Fitting a nanobody to a RelE/ParE family toxin

The surface this nanobody covers is mostly helical, with a little strand and loop from the target's N-terminus. It mixes exposed hydrophobic side chains with polar and charged ones, several of them acidic. The target is a RelE/ParE family toxin from a type II toxin-antitoxin system in Bacteroidota.

Target sequence: MNFNYTLHPAAQKEYEQSVKWYLKRSLKVASRFVQTVENGFDLICASPYLWPHKYKHYREYHLKKYPFTIVYSIEPTRNLVVIIAIYHQKRAPEKKFR

Starting nanobody: EVQLLESGGGLVQPGGSLRLSCAASGRLFLIRRLAWFRQAPGKERELVSEIRRQGRTNYADSVKGRFTISRDNSKNTLYLQMNSLKPEDTAVYYCNAGDILNPGRTGYWGQGTLVTVSS

All structures and binding effects here are predictions, so experiments might tell a different story. Residues are numbered sequentially along each chain, not by an antibody scheme. Each mutant is built from and compared with the current lead, initially the starting nanobody.

What does F29Q/Q54E do? It is predicted to impair binding. The binder's Phe29, in CDR1, rests against the target's Leu27, Ala30, Ser31 and Val34, while Gln54 in CDR2 grazes target Tyr5 and Asp42. The mutant cannot be placed reliably. Lost hydrophobic contact or repulsion between Glu54 and that aspartate could be responsible.

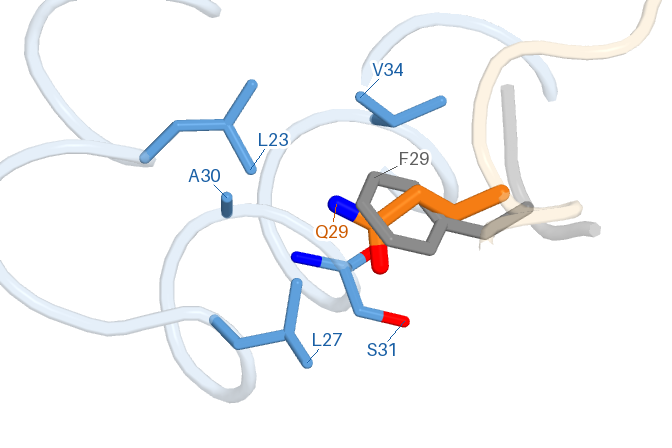
F29Q overlaid on the earlier pose, with the old side chain gray, the new one orange, and target residues including Leu27 and Val34 blue. Only one of the repeated predictions is pictured each time, with dashes for its possible hydrogen bonds; some don't hold up in repeat predictions, and the text doesn't count them.

How does I100N/P103T fare in CDR3? Predicted affinity falls sharply. The binder's Ile100 lies against target Tyr15, Val19 and Val34 and makes a backbone hydrogen bond to target Gln12, which Pro103 also touches. No dependable pose emerges, but polar asparagine seems ill suited to such a greasy patch.

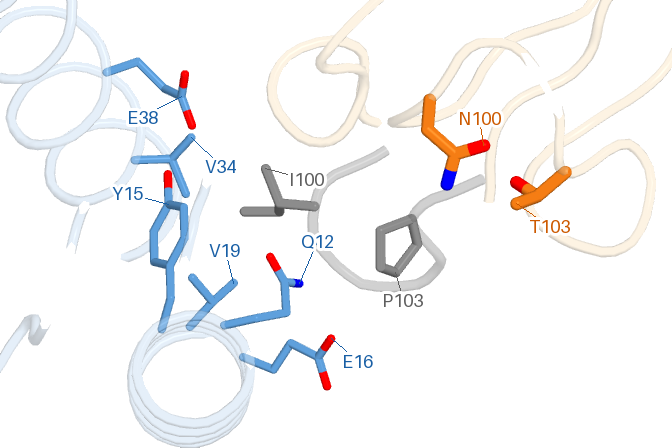
I100N/P103T overlaid on the earlier pose, near target Gln12, Tyr15, Val19 and Val34.

What about Q54S/I100V? This pair is predicted to improve binding and becomes the current lead. The binder's Val100 keeps the bond to target Gln12 and the contact with Tyr15, trading Val19 and Val34 for Glu38. Ser54 only brushes target Asp42, and the binder's Arg56 stops leaning on target Asn4. These contacts do not readily explain the gain.

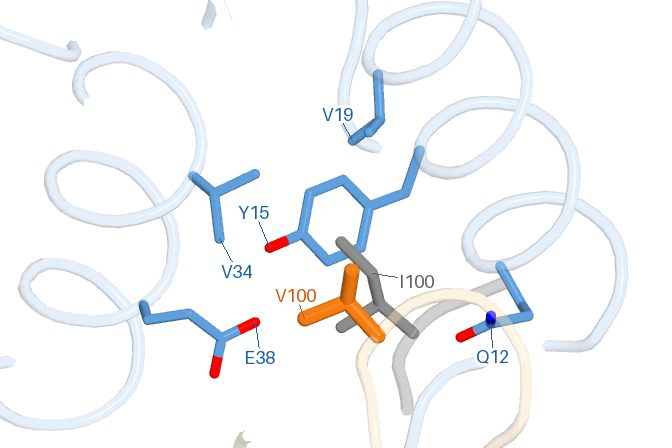
I100V beside target Gln12, Tyr15, Val19, Val34 and Glu38.

Does F29Y/R53W/S54R help? The mutant is predicted to bind far worse, and its placement is uncertain. In the current lead, Arg53 touches target Glu38, hydrogen-bonds to Asn39 and forms a salt bridge with Asp42. Tryptophan cannot supply that charge, though the added hydroxyl at binder position 29 or the long arginine at 54 may also interfere.

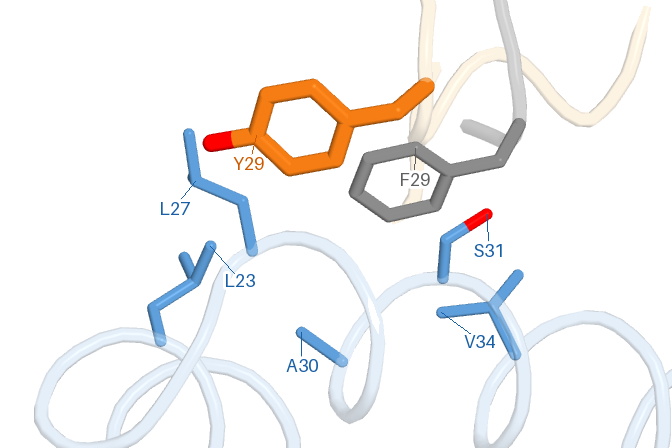
F29Y beside target Leu27, Ala30, Ser31 and Val34.

What happens with R53Y/V100N? It is predicted to impair binding severely. With no trustworthy pose, the old contacts are the only guide: tyrosine gives up the salt bridge to target Asp42, and asparagine puts an amide where valine meets target Tyr15. Either could be costly.

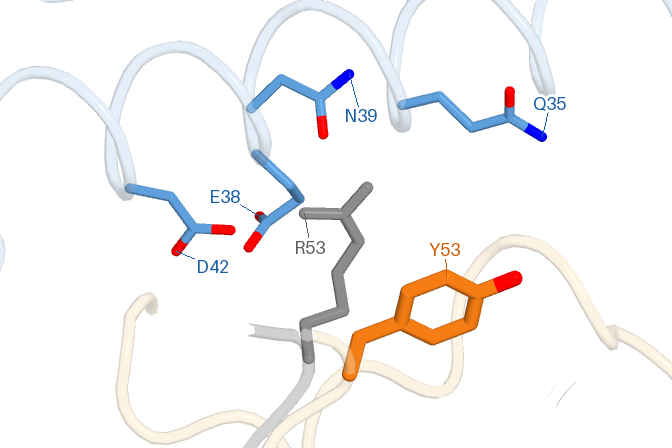
R53Y overlaid on the earlier pose, near target Glu38, Asn39 and Asp42.

How does F29S/R53S/R56K compare? Predicted affinity falls a long way, and no clear binding mode appears. Two small serines probably cannot cover the target surface that Phe29 and Arg53 occupy. Lysine keeps the charge of the binder's Arg56 but may not reproduce its hydrogen bond to the backbone of target Phe3.

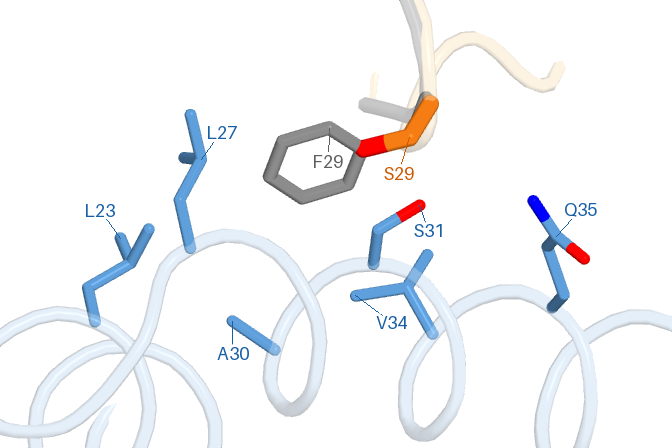
F29S overlaid on the earlier pose, near target Leu27, Ala30, Ser31 and Val34.

What comes of R27M/R32V/V100M? This mutant is predicted to bind worse, in a different pose. In the current lead's CDR1, Arg27 touches target Leu27, while Arg32 hydrogen-bonds to target Tyr5 and pairs with the charge of Glu38. Neither replacement finds a consistent partner. Met100 touches target Gln12 but lacks valine's backbone bond and its Tyr15 and Glu38 contacts, perhaps because the longer chain fits poorly.

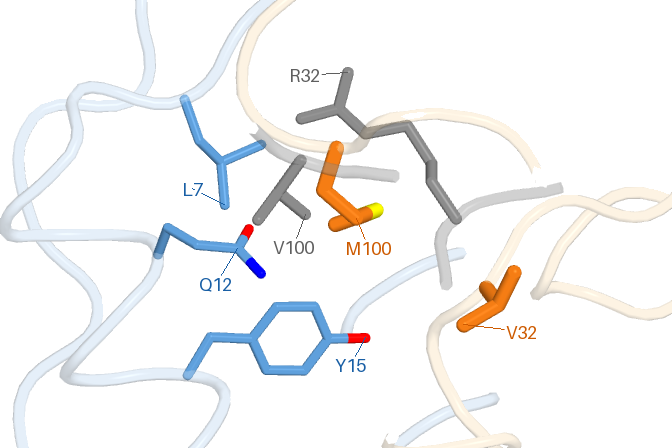
V100M and R32V near target Leu7, Gln12 and Tyr15, with the old binder overlaid on the new pose.

What if CDR2 takes R53H/S54G/R56S? Predicted affinity falls steeply, leaving no reliable pose. The loop gives up two arginines that reach target Asp42 and the Phe3 backbone. Shorter, largely neutral replacements may miss those partners, and glycine could loosen the loop.

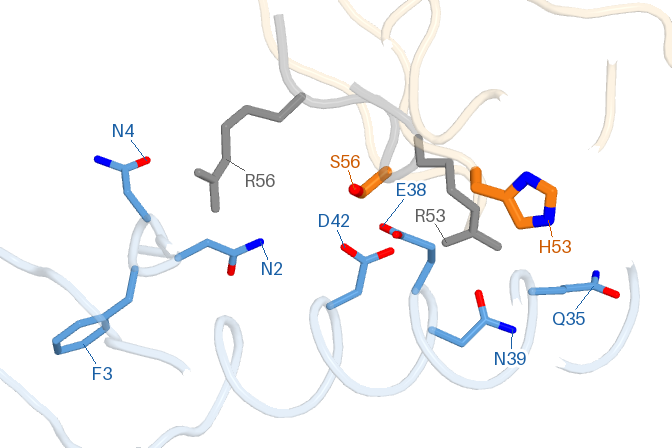
R53H and R56S with target Phe3, Asn4, Glu38, Asn39 and Asp42.

Does R27T/R32S/S54A make a difference? It is predicted to bind much worse. All three side chains shrink, putting at risk the binder's contact with target Leu27 and its bonds to Tyr5 and Glu38. The new arrangement is unresolved, but plausibly nothing makes up for those losses.

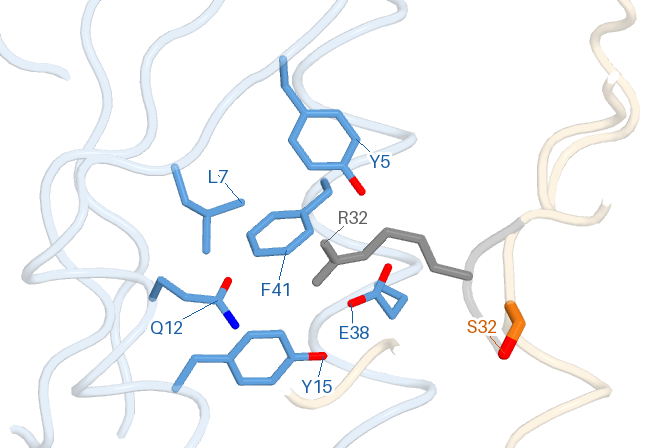
R32S overlaid on the earlier pose, near target Tyr5, Tyr15 and Glu38.

Where does R32Y/R53K lead? The pair is predicted to impair binding greatly, and the pose shifts. Tyr32 holds none of arginine's contacts, while Lys53 leaves target Asn39 and Asp42 for Ser31, Val34 and Gln35, with a backbone hydrogen bond to Glu38. The binder's Ile31 takes over from Phe29 against target Leu27, Ala30 and Ser31. Keeping a positive charge at 53 is evidently not enough in this combination.

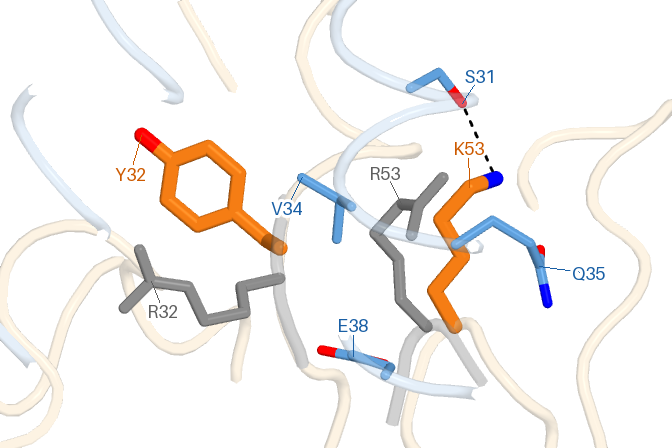
R32Y/R53K near target Ser31, Val34, Gln35 and Glu38, with the old binder overlaid on the new pose.

What is the effect of V100I/L101P? Predicted affinity falls heavily, with no convincing pose. Isoleucine already sits at 100 in the starting nanobody, so proline is the likelier cause. It removes a leucine that lies against target Glu16 and Val19, and its ring may distort the CDR3 backbone.

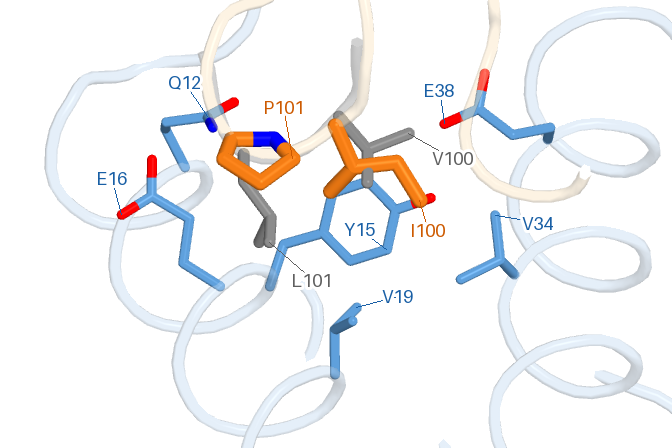
V100I/L101P overlaid on the earlier pose, near target Tyr15, Glu16 and Val19.

How about R32L/P103K? The mutant is predicted to bind far worse and cannot be positioned with confidence. Leucine forfeits the salt bridge to target Glu38. The binder's Pro103 only skims target Gln12, so any cost of replacing it may come from loop shape or lysine's added charge.

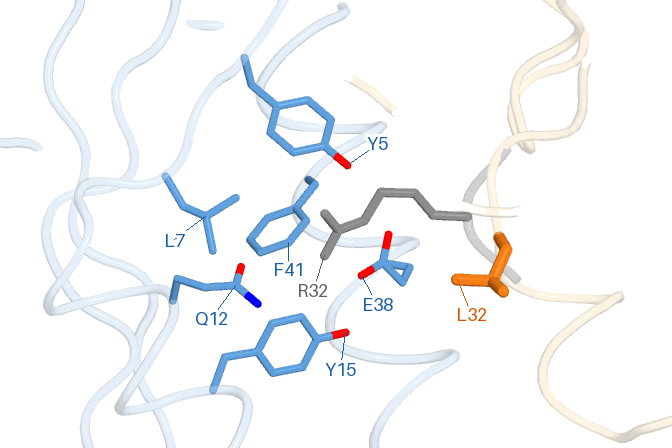
R32L overlaid on the earlier pose, near target Tyr5, Tyr15 and Glu38.

What does F29D/L101F bring? Predicted affinity rises, and both substitutions pass into the current lead. Phe101 keeps leucine's contacts with target Glu16 and Val19 and adds Lys20 and Leu23. Asp29 covers less than phenylalanine but still touches target Leu27 and gains a backbone hydrogen bond to Ser31. The binder's Leu30 now settles against target Val19, Leu23 and Ala30, while Val100 loses touch with target Glu38. Broader hydrophobic coverage may explain the gain, though neither substitution can be credited alone.

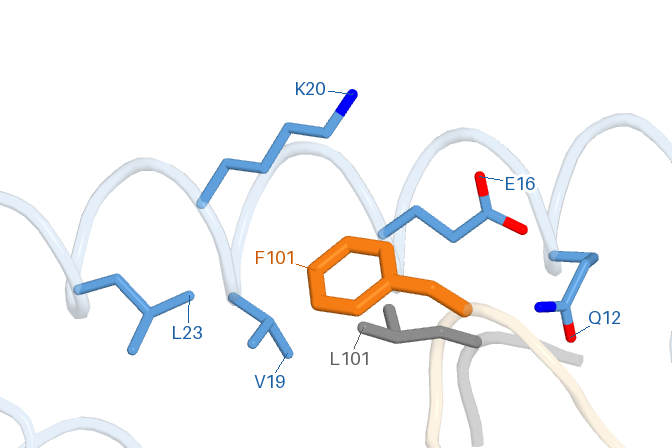
L101F beside target Glu16, Val19, Lys20 and Leu23.

How does the binder respond to R32N/R52W/R56Q? The trio is predicted to impair binding severely, and the pose changes. In the current lead, Arg32 and Arg52 form salt bridges with target Glu38 and Asp42 respectively, and Arg56 bonds to the target's Phe3 backbone. Afterward, Asn32 touches target Ser31, Trp52 meets target Gln35 and Glu38, and Gln56 hydrogen-bonds to that same Gln35. Removing three positive charges probably weakens the match to this acidic region.

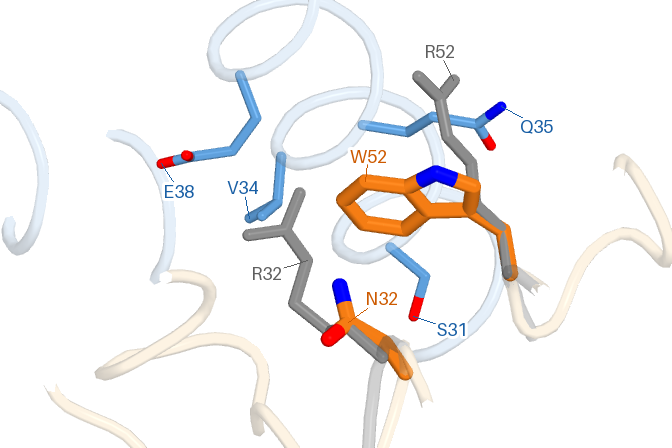
R32N and R52W near target Ser31, Gln35 and Glu38, with the old binder overlaid on the new pose.

What about R32G/R53H/S54D? Predicted affinity falls sharply, and the placement is uncertain. The current lead's Arg53 now hydrogen-bonds to target Ser31 and Gln35, a network histidine may be too short to keep. Glycine removes the salt bridge to target Glu38, and Asp54 replaces a serine that now bonds to target Asp42, potentially setting two acids side by side.

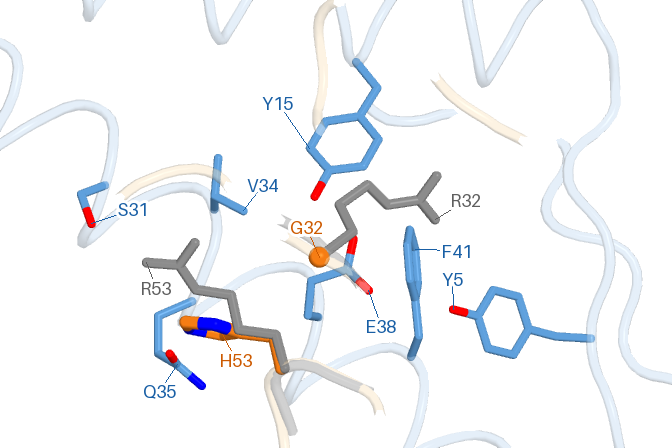
R53H and R32G overlaid on the earlier pose, near target Tyr15, Ser31, Gln35 and Glu38.

What happens with R32V/S54L/G98D? It is predicted to bind better and becomes the current lead. Val32 still touches target Glu38, without arginine's salt bridge or Tyr15 contact. Leu54 exchanges the bond to target Asp42 for packing against Gln35 and Asn39. Elsewhere, the binder's Leu30 gains target Leu27, its Arg56 leaves target Asp42 and bonds to Asn2, and its Arg53 loses a backbone bond to target Gln35. Position 98 in CDR3 has no consistent target contact before or after, so any effect there is probably indirect. New packing may offset the lost polar bonds, but the contacts leave that open.

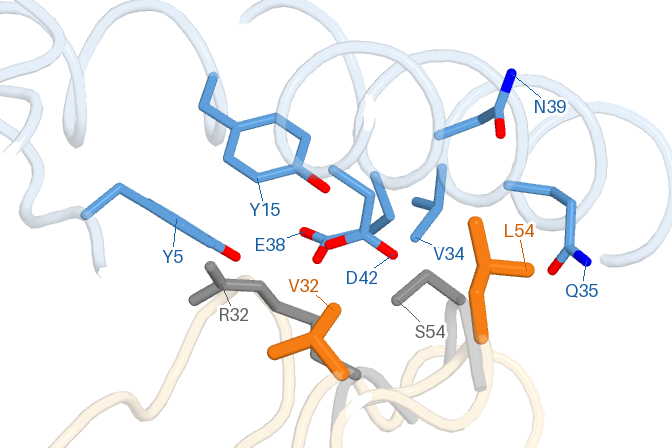
R32V and S54L with target Tyr15, Gln35, Glu38, Asn39 and Asp42.

This mutant is the best design overall. It carries F29D/R32V/Q54L/G98D/I100V/L101F relative to the start, has a confidently modelled interface, and is predicted to bind far better than the starting nanobody.

Final sequence: EVQLLESGGGLVQPGGSLRLSCAASGRLDLIVRLAWFRQAPGKERELVSEIRRLGRTNYADSVKGRFTISRDNSKNTLYLQMNSLKPEDTAVYYCNADDVFNPGRTGYWGQGTLVTVSS

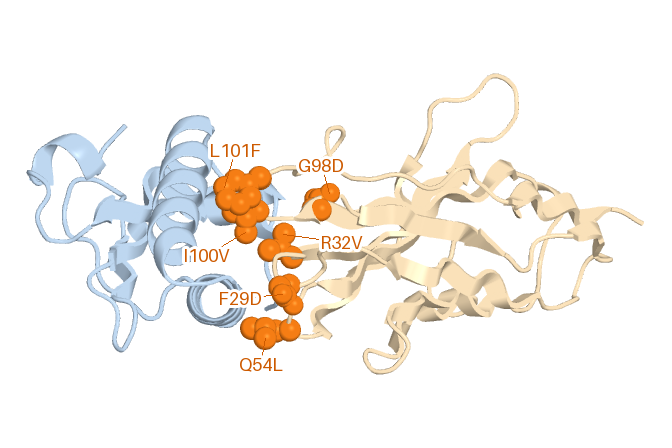
The final complex, with the target pale blue, the binder pale orange, and side chains that differ from the start as orange spheres.

What the predictions favor on this toxin is hydrophobic coverage of its Tyr15, Val19, Leu23, Leu27 and Val34. The binder supplies that with leucine at 30, phenylalanine at 101 and a compact valine at 100, which also makes a backbone bond to target Gln12. Mutants with asparagine or methionine at 100, proline at 101, or a replacement for Pro103 are all predicted to bind worse.

On the polar side, the predictions favor long hydrogen-bond donors in CDR2. The binder's Arg53 engages target Ser31 and Gln35, its Arg56 reaches target Asn2 and Phe3, and its Arg52 rests on target Tyr5, with Leu54 and Asn58 adding contacts nearby. Every mutant that replaces one of these arginines loses much predicted affinity, so they are best kept, although none is changed in isolation. Acidic residues at 54, near target Asp42, also look unfavorable.

Binder positions 29 and 32 seem to depend on their company. Most mutants that alter them fare poorly, yet the best design changes both, and R32V appears in both a losing and a winning combination. The predictions favor Asp29 together with Phe101, and Val32 together with Leu54 and Asp98, while the CDR2 arginines stay in place.